User: The target is the chemotaxis protein CheW from Sporolactobacillus: MTIDSEEYSGISVFVGAHEVGLLIKDIQEIIEPVSTFPVPVTDSSLEGLISLRGSVLPVIALKLILHASQSPFTNKDKKYVICAADSKIAALDVDAVGDTFTFDSNQLSDSNYDDQTGIITKQVELSGKTLQILNVSELIQLTSGLNKTTREAIGYSLTN

The starting design is an 82-residue minibinder: RDATRLYSAKIARLLDEYKDEVTDPEQRALIEDLLQAARALARDPDNPEAQEAFREAYVGTLRRARAVGDHELVDRLFDLVF

Here is the predicted structure of the unmutated complex.
Amino acid sequence: MTIDSEEYSGISVFVGAHEVGLLIKDIQEIIEPVSTFPVPVTDSSLEGLISLRGSVLPVIALKLILHASQSPFTNKDKKYVICAADSKIAALDVDAVGDTFTFDSNQLSDSNYDDQTGIITKQVELSGKTLQILNVSELIQLTSGLNKTTREAIGYSLTN
Amino acid sequence: RDATRLYSAKIARLLDEYKDEVTDPEQRALIEDLLQAARALARDPDNPEAQEAFREAYVGTLRRARAVGDHELVDRLFDLVF
């Protein structure tokens, strides 16, 4: 028996008051937040590093990247969503995890959401709403670039 | 704690390999200091004096690397994260 895997499933997450989707194919696991090691001279989009099964990975401050409003959730709701794309791995710091969803290809389209970050490239039409989908590859690239800019500035701010 | 130990060990490994490529004597001395601070932090990751010494040595090493145009060291130290 051959089982056709629907590649089209995801889980919603909340960043501030905003709900955005993550595709299951990009998610490795969801864990309770743990203490981070702060890396010197980084952009605020990098909260720090965590260890997961002997590997070190960055924690991305998604609320800062998305300029999220004040969250209606408490710290007890927070999770780290461990995501991977392009052979890179990162933890996304989200205020809460929402529901799973499924969709077929005709429900997926290019997003016209203009957040100026480039990390929301797709959207999914679900029953009665449109859910914006985070592009994990673009998110990791953006965060790496912001931290490169910060390190390029070192020396100028430390001359005093 | 485990992230502190793993990251500082990665830094030490990188610097132990990189130091022989550096010709600027002040930069080499700063790299040696950061290497020793990273090893000390890896051995005792919760020690606040080791954490402070690592942070200070890290910043000093990056500052000198920028001043002498060693963009490779700057890039490699940051790329250990991503």
């Amino acid at each position: 028996m051959t089982i056709d895997s629907e590649e089209y499933s995801g889980i919603s997450v909340f960043v501030g008051a905003h709900e955005v989707g993550l595709l299951i194919k990009d998610i490795q696991e969801i864990i309770e937040p743990v203490s981070t090691f702060p890396v010197p001279v980084t952009d605020s989009s990098l909260e720090g590093l965590i260890s997961l099964r002997g590997s070190v990975l960055p924690v991305i401050a998604l609320k800062l990247i998305l300029h999220a409003s004040q969250s209606p959730f408490t710290n007890k709701d927070k999770k780290y969503v461990i995501c991977a794309a392009d052979s890179k791995i990162a933890a996304l710091d989200v205020d809460a995890v929402g529901d799973t969803f499924t969709f077929d290809s005709n429900q997926l389209s290019d997003s016209n959401y203009d957040d100026q970050t480039g990390i929301i490239t797709k959207q999914v039409e679900l029953s009665g709403k449109t859910l914006q989908i985070l592009n994990v590859s673009e998110l990791i690239q953006l965060t790496s670039g912001l931290n490169k800019t910060t390190r390029e500035a070192i020396g100028y701010s430390l001359t005093n | 704690r485990d992230a502190t130990r793993l990251y500082s060990a990665k830094i030490a490994r990188l610097l132990d390999e990189y130091k022989d490529e550096v010709t600027d004597p002040e930069q080499r001395a700063l790299i040696e200091d950061l290497l020793q601070a990273a090893r000390a932090l890896a051995r005792d990751p919760d020690n606040p004096e080791a954490q402070e010494a690592f942070r200070e040595a890290y910043v000093g090493t990056l500052r000198r690397a920028r001043a002498v145009g060693d963009h490779e060291l700057v890039d490699r130290l940051f790329d250990l994260v991503f």

How does it sit on the target?

Reply: All structures and outcomes here come from computation, so rankings reflect predicted interfaces rather than measured affinities. The binder's first helix lies against target Phe37, Leu49 to Ser51, Gly54 and Val56, and its second also touches Phe37. The third runs past target Pro40 and Val41 toward Ile154. The fourth meets the target helix bearing Asn147 and Arg151, while the binder's terminal Phe82 settles beside target Leu46 and Pro58.

User: What does p.Leu6Ile/p.His71Arg do to the binder? Leu6 rests on target Gly54 and Val56, while His71, in helix 4, has no lasting contact.

Reply: Computed binding goes up, and this becomes the parent sequence for further substitutions. Ile6 keeps the same partners and Arg71 finds none, but binder Tyr58 and Leu62 now reach target Arg151. The binder may settle a little differently, though neither substitution can be credited alone.

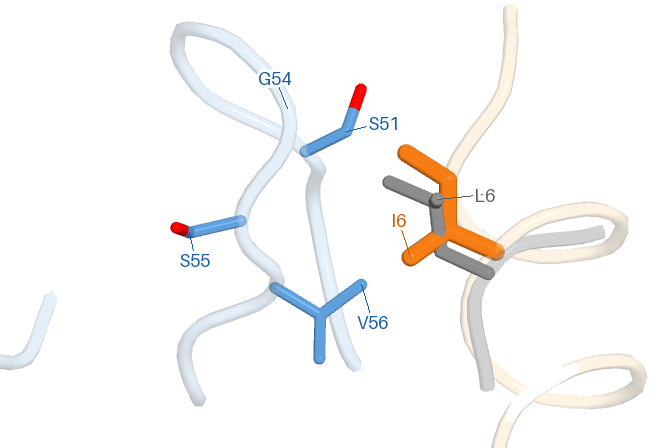
The p.Leu6Ile site, with the old side chain gray, the new one orange, and target residues, including Gly54 and Val56, blue. Dashes in these pictures mark polar contacts in a single prediction; the text counts only contacts that most of the models share.

User: And p.Gln27Glu/p.Phe78Asp? Gln27 is off the interface in helix 2, and Phe78, in helix 4, currently touches target Ser144, Asn147 and Lys148.

Reply: This design ranks higher, and both substitutions carry forward. Asp78 forms a salt bridge with target Arg151, while Glu27 makes no stable contact. A carboxylate probably suits this polar, positively charged stretch better than an aromatic ring does.

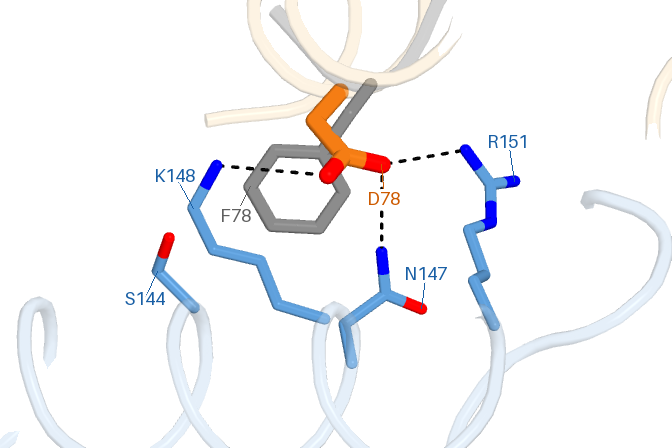
Binder p.Phe78Asp beside target Ser144, Asn147, Lys148 and Arg151.

User: How about p.Arg55Ile/p.Leu77Tyr? Arg55, in helix 3, lies against target Pro40, and Leu77, in helix 4, grazes target Arg151.

Reply: Predicted binding is much weaker, so the parent sequence stays. The binder cannot be placed reliably, leaving no new contacts to explain the loss or show which substitution matters.

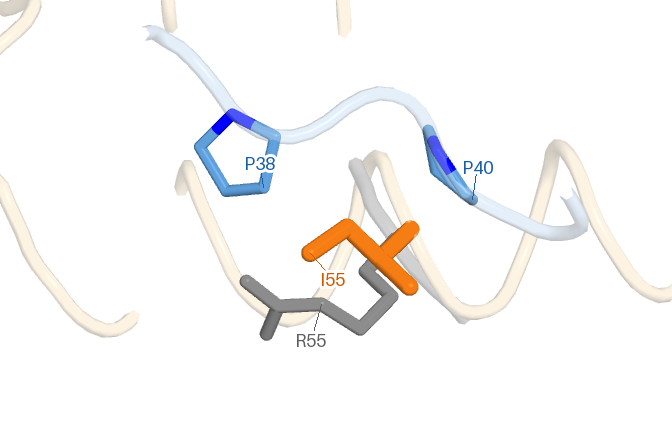
The p.Arg55Ile variant laid onto the earlier pose, near target Pro38 and Pro40.

User: What happens with p.Lys10Phe/p.Phe82His? Lys10, in helix 1, touches target Val56. Phe82 contacts target Leu46, Pro58, Thr143, Ser144 and Asn147, with a backbone hydrogen bond to Lys88.

Reply: Computed binding goes down sharply, and no dependable pose emerges. Histidine may be too polar for the partly hydrophobic pocket around Phe82, although the substitution at position 10 could also contribute.

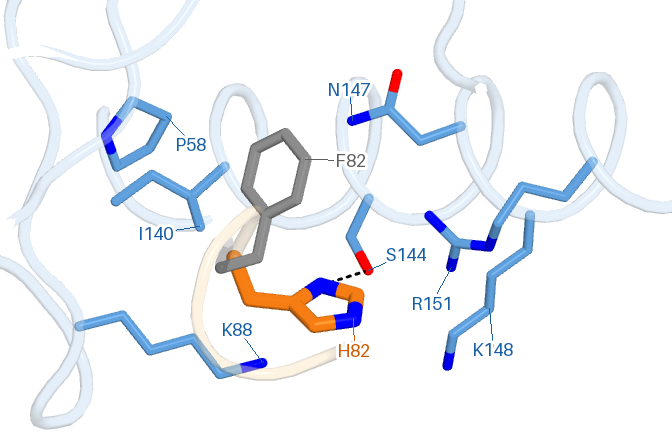
Binder p.Phe82His with target Pro58, Lys88, Ile140 and Ser144.

User: What about p.Asp2Tyr/p.Phe82Ser? Asp2, early in helix 1, just brushes target Ser51, and Phe82 occupies that same pocket.

Reply: The design ranks far lower than the parent sequence, and its placement is uncertain. Small, polar serine would plausibly leave the pocket unfilled, but its effect cannot be separated from that of Tyr2.

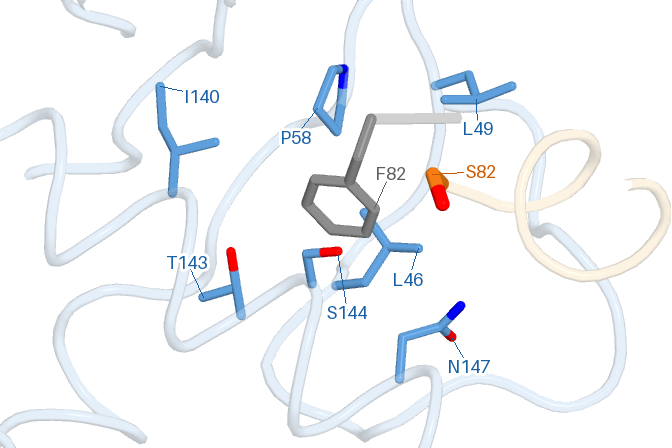
The p.Phe82Ser variant superimposed on the earlier pose, among target Leu46, Pro58 and Thr143.

User: How does p.Arg1Ser/p.Arg66Leu fare? Arg1 has no regular partner. Arg66, in helix 3, touches target Glu152 and Ile154, forming a salt bridge with Glu152 and a hydrogen bond to its backbone.

Reply: The modelled interface improves, making this the new parent sequence. Leu66 lies against target Glu152, Ile154 and Gly155, binder Arg71 takes over the salt bridge to Glu152, and Ser1 stays free. The likely benefit is added nonpolar packing with the charge pairing preserved, though the two substitutions are not seen separately.

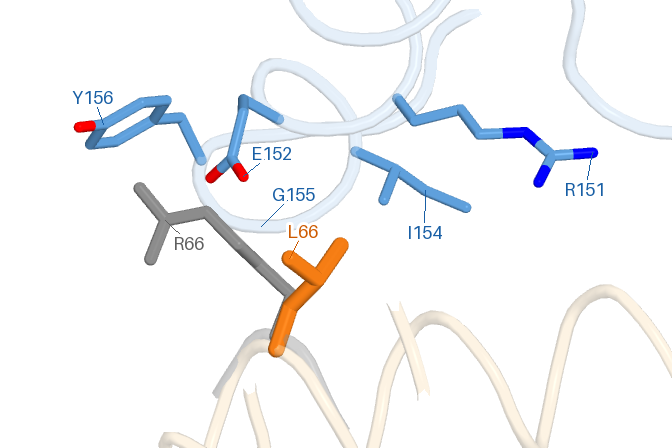
Binder p.Arg66Leu next to target Glu152, Ile154 and Gly155.

User: And p.Tyr7His/p.Asp78Phe? Tyr7, in helix 1, sits against target Phe37, Val39 and Leu49. Asp78 touches target Lys148 and pairs with Arg151.

Reply: Predicted binding is greatly reduced. The binder adopts another pose, where His7 touches target Ile89 and hydrogen-bonds to the Val56 backbone, and Phe78 meets target Val39, Thr42 and Arg151. Losing the salt bridge probably hurts, but the starting pose accommodates Phe78, which suggests that losing Tyr7's hydrophobic packing matters too.

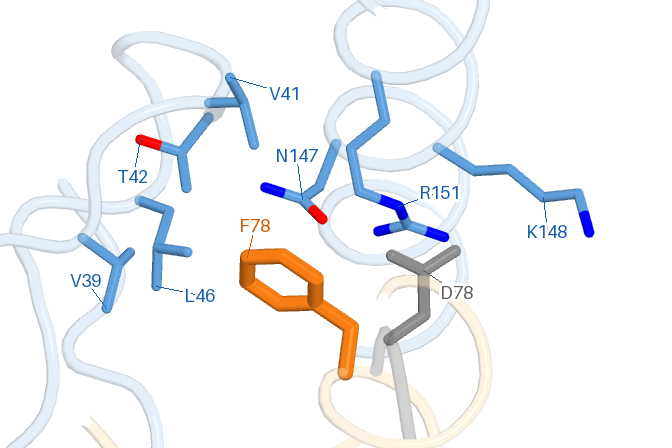
Binder p.Asp78Phe with target Val39, Thr42, Lys148 and Arg151.

User: What comes of p.Phe54Ile/p.Leu80Tyr? Phe54, in helix 3, contacts target Phe37 and Pro40, while Leu80, in helix 4, skims target Val56.

Reply: The modelled interface deteriorates badly. Neither new residue holds a contact, and helix 1 loses contacts with target Ser51, Gly54 and Val56, although binder Tyr58 and Asp78 gain some packing. Isoleucine may lack the ring's reach, loosening the fit beyond its own site.

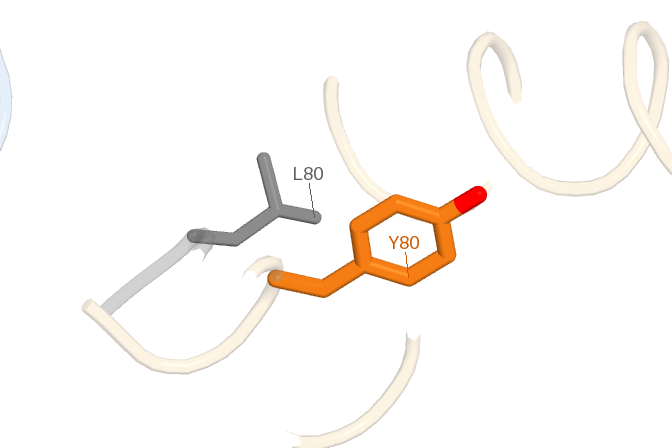
Binder p.Leu80Tyr, with no target residue near enough to be drawn.

User: What does p.Val81Ile/p.Phe82Trp do? Val81 ends helix 4 against target Val39 and Leu46, beside Phe82 in its pocket.

Reply: Predicted binding is essentially unchanged, and the parent sequence is kept. Ile81 retains only target Val39. Trp82 touches target Pro58, Thr143 and Ser144 and reaches Ile60 and Ile140, but gives up Leu46, Asn147 and the Lys88 hydrogen bond. Gains and losses appear to cancel.

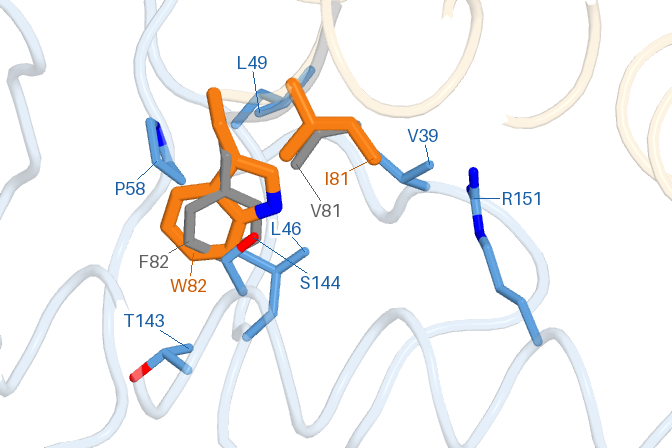
Binder p.Val81Ile/p.Phe82Trp among target Val39, Leu46, Pro58 and Thr143.

User: And p.Arg39Ala/p.Phe82Leu? Binder Arg39, in helix 2, has no consistent target contact, and Phe82 sits as before.

Reply: This design ranks about level with the parent sequence and does not replace it. Ala39 remains off the interface. Leu82 contacts target Leu46, Pro58, Ile140, Thr143 and Ser144, with a backbone hydrogen bond to Ser144, while binder Val81 loses target Leu46. The pocket seems to need hydrophobic bulk more than aromaticity.

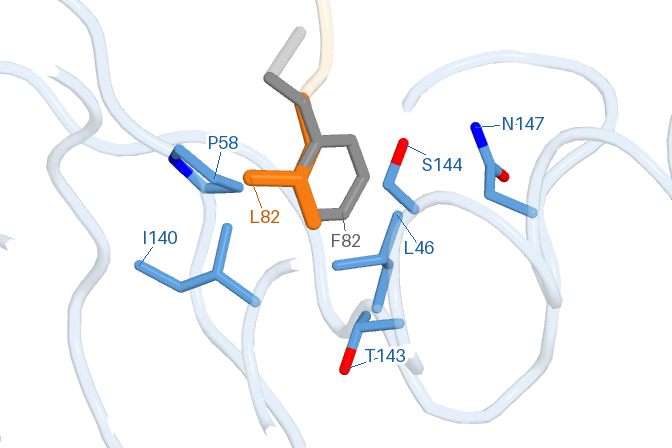
Binder p.Phe82Leu surrounded by target Leu46, Pro58, Ile140 and Ser144.

User: How about p.Ala3Asn/p.Val81Met? Ala3, in helix 1, nestles against target Ile50 and Ser51, and Val81 against target Val39 and Leu46.

Reply: Computed binding goes down. Asn3 hydrogen-bonds to target Ser35 and Ser51, and Met81 reaches target Val39, Thr42, Leu49 and Arg151. However, binder Asp2 loses target Ser51, and binder Ile6 loses target Gly54. The larger side chains may make their contacts at the expense of the surrounding fit.

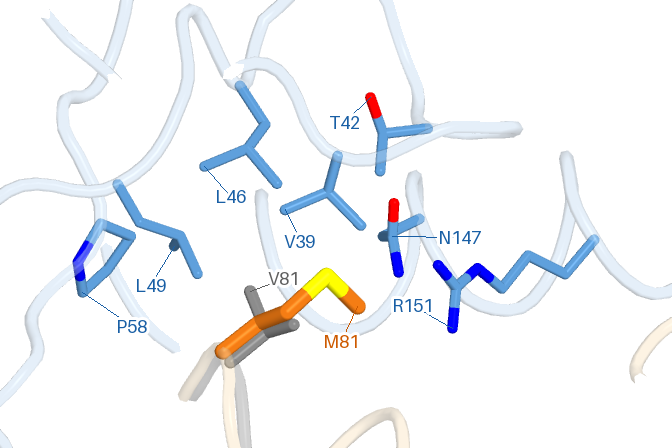
Binder p.Val81Met near target Val39, Thr42, Leu49 and Arg151.

User: What happens with p.Leu62Glu/p.Leu80Met? Leu62, in helix 3, meets target Val41, Arg151 and Ile154. Leu80 only skims target Val56.

Reply: Predicted binding is weaker. Glu62 forms a salt bridge with target Arg151 but leaves Val41 and Ile154, while Met80 remains marginal. Binder Tyr7 and Lys10 also lose contacts. A charge pair apparently does not repay the lost hydrophobic packing here.

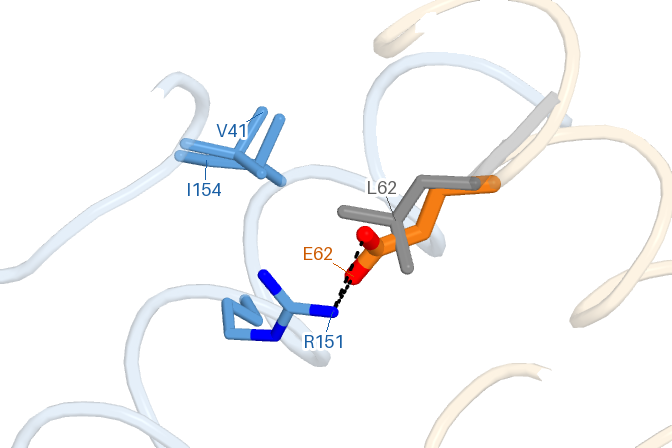
Binder p.Leu62Glu beside target Val41, Arg151 and Ile154.

User: And p.Lys10Arg/p.Leu41Phe? Lys10 leans on target Val56, and binder Leu41, in helix 2, on target Phe37.

Reply: It ranks lower. Arg10 makes only glancing contact with target Gly54, Ser55 and Val56, while Phe41 still meets target Phe37. Looser packing at position 10 or crowding at 41 is possible, but the contacts give no clear explanation.

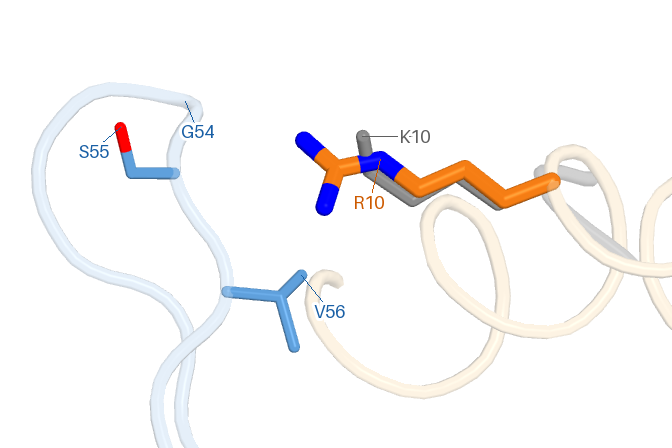
Binder p.Lys10Arg alongside target Gly54, Ser55 and Val56.

User: What about p.Ala3Asn/p.Val81Tyr? Again, Ala3 starts against target Ile50 and Ser51, and Val81 against target Val39 and Leu46.

Reply: Computed binding goes down steeply. Asn3 makes the same hydrogen bonds as before, with the same losses nearby. Tyr81 contacts target Val39, Leu46, Leu49 and Pro58 and hydrogen-bonds to Arg151. Only position 81 distinguishes this from the Met81 design, so tyrosine is the poorer fit in this setting, perhaps because its rigid ring is too bulky.

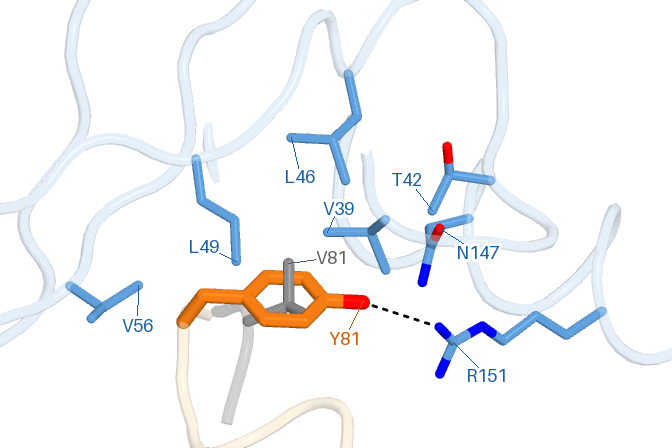
Binder p.Val81Tyr among target Val39, Leu46, Leu49 and Arg151.

User: How does p.Ala3Gly/p.Leu77Ile fare? Ala3 touches target Ile50 and Ser51, and Leu77 is at the fringe of target Arg151.

Reply: The modelled interface deteriorates markedly. Gly3 merely brushes target Phe37, Ser51 and Val56, and Ile77 stays peripheral. Binder Tyr7 and Leu62 lose target Val39 and Val41, respectively. Removing alanine's methyl group probably costs packing, and both new residues favor helices less than those they replace.

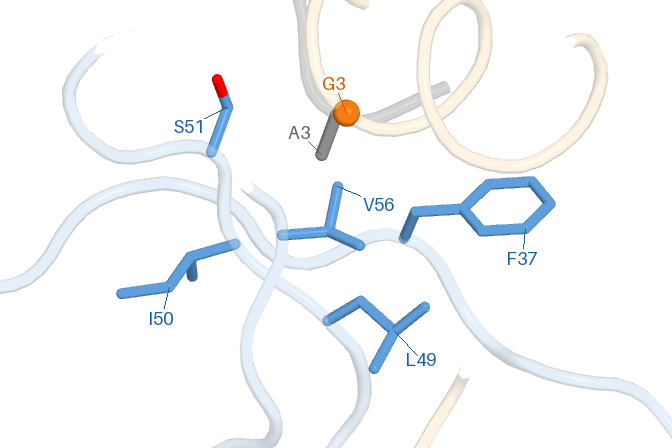
Binder p.Ala3Gly facing target Phe37, Ile50, Ser51 and Val56.

User: And p.Asp2Tyr/p.Leu77Glu? In the current parent sequence, Asp2 touches and hydrogen-bonds to target Ser51, while Leu77 grazes target Arg151.

Reply: Predicted binding is reduced. Glu77 gains a salt bridge with target Arg151, but Tyr2 loses the hydrogen bond and scarcely reaches Ser51. The new bridge may add little because binder Asp78 already pairs with that arginine. The milder drop also suggests that Ser82 contributes to the large loss in the earlier Tyr2 design.

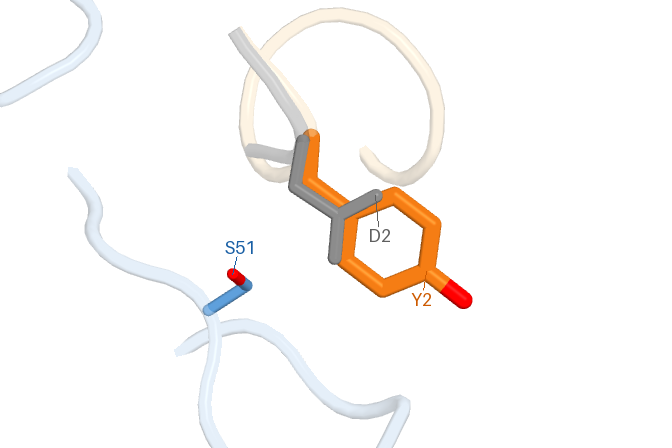
Binder p.Asp2Tyr next to target Ser51.

User: What comes of p.Ile6Leu/p.Arg55Val? Ile6 rests on target Gly54 and Val56, and Arg55 on target Pro40.

Reply: The design ranks much lower. Its pose changes, with Leu6 off the interface and Val55 against target Phe37 and Val56. The starting design tolerates Leu6, so suspicion falls on position 55. Both valine and isoleucine there accompany large losses, perhaps because beta-branched side chains suit the helix poorly and lack arginine's reach.

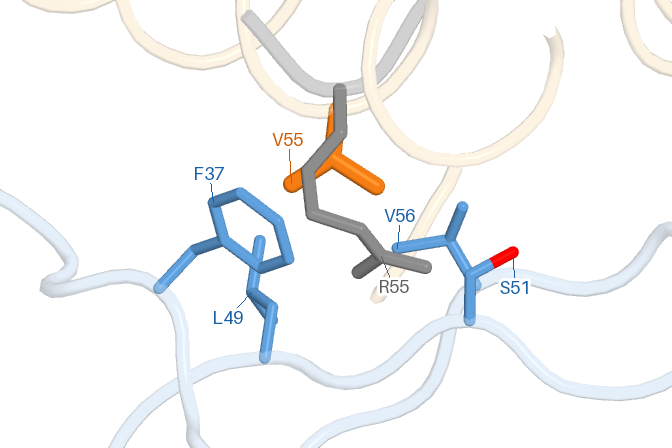
The p.Arg55Val site with the old binder laid onto the new pose, near target Phe37, Leu49, Ser51 and Val56.

User: Which design is best overall?

Reply: The best carries p.Arg1Ser/p.Leu6Ile/p.Gln27Glu/p.Arg66Leu/p.His71Arg/p.Phe78Asp. Its predicted binding is far stronger than the starting design's, and its interface is modelled with confidence.

Its sequence is: SDATRIYSAKIARLLDEYKDEVTDPEERALIEDLLQAARALARDPDNPEAQEAFREAYVGTLRRALAVGDRELVDRLDDLVF

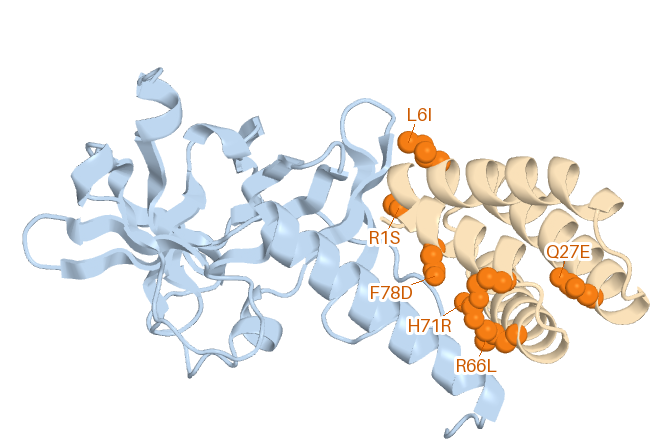
The whole final complex, with the target pale blue, the binder pale orange, and side chains that differ from the start as orange spheres.

User: What does this target want from a binder?

Reply: Since substitutions come in pairs, individual preferences are inferences. The predictions favor a hydrophobic center, with binder Tyr7, Leu41, Phe54, Tyr58 and Leu62 covering target Phe37, Val39, Pro40, Val41 and Leu49. They favor compact side chains at binder Ala3 and Val81, a long one at Arg55, and hydrophobic bulk at position 82, where phenylalanine, tryptophan and leucine designs rank alike. Around that center, binder Ile6 and Lys10 cover target Val56, and binder Leu66 meets target Ile154. The preferred polar partners are binder Asp2 for target Ser51, Asp78 for target Arg151, and Arg71 for target Glu152.

In the binder, the predictions argue against polar replacements at 62 or 82, smaller side chains at 7 or 54, beta branching at 55, glycine at 3, and enlarging 3 and 81 together. They favor added hydrogen bonds and salt bridges only where the existing fit survives.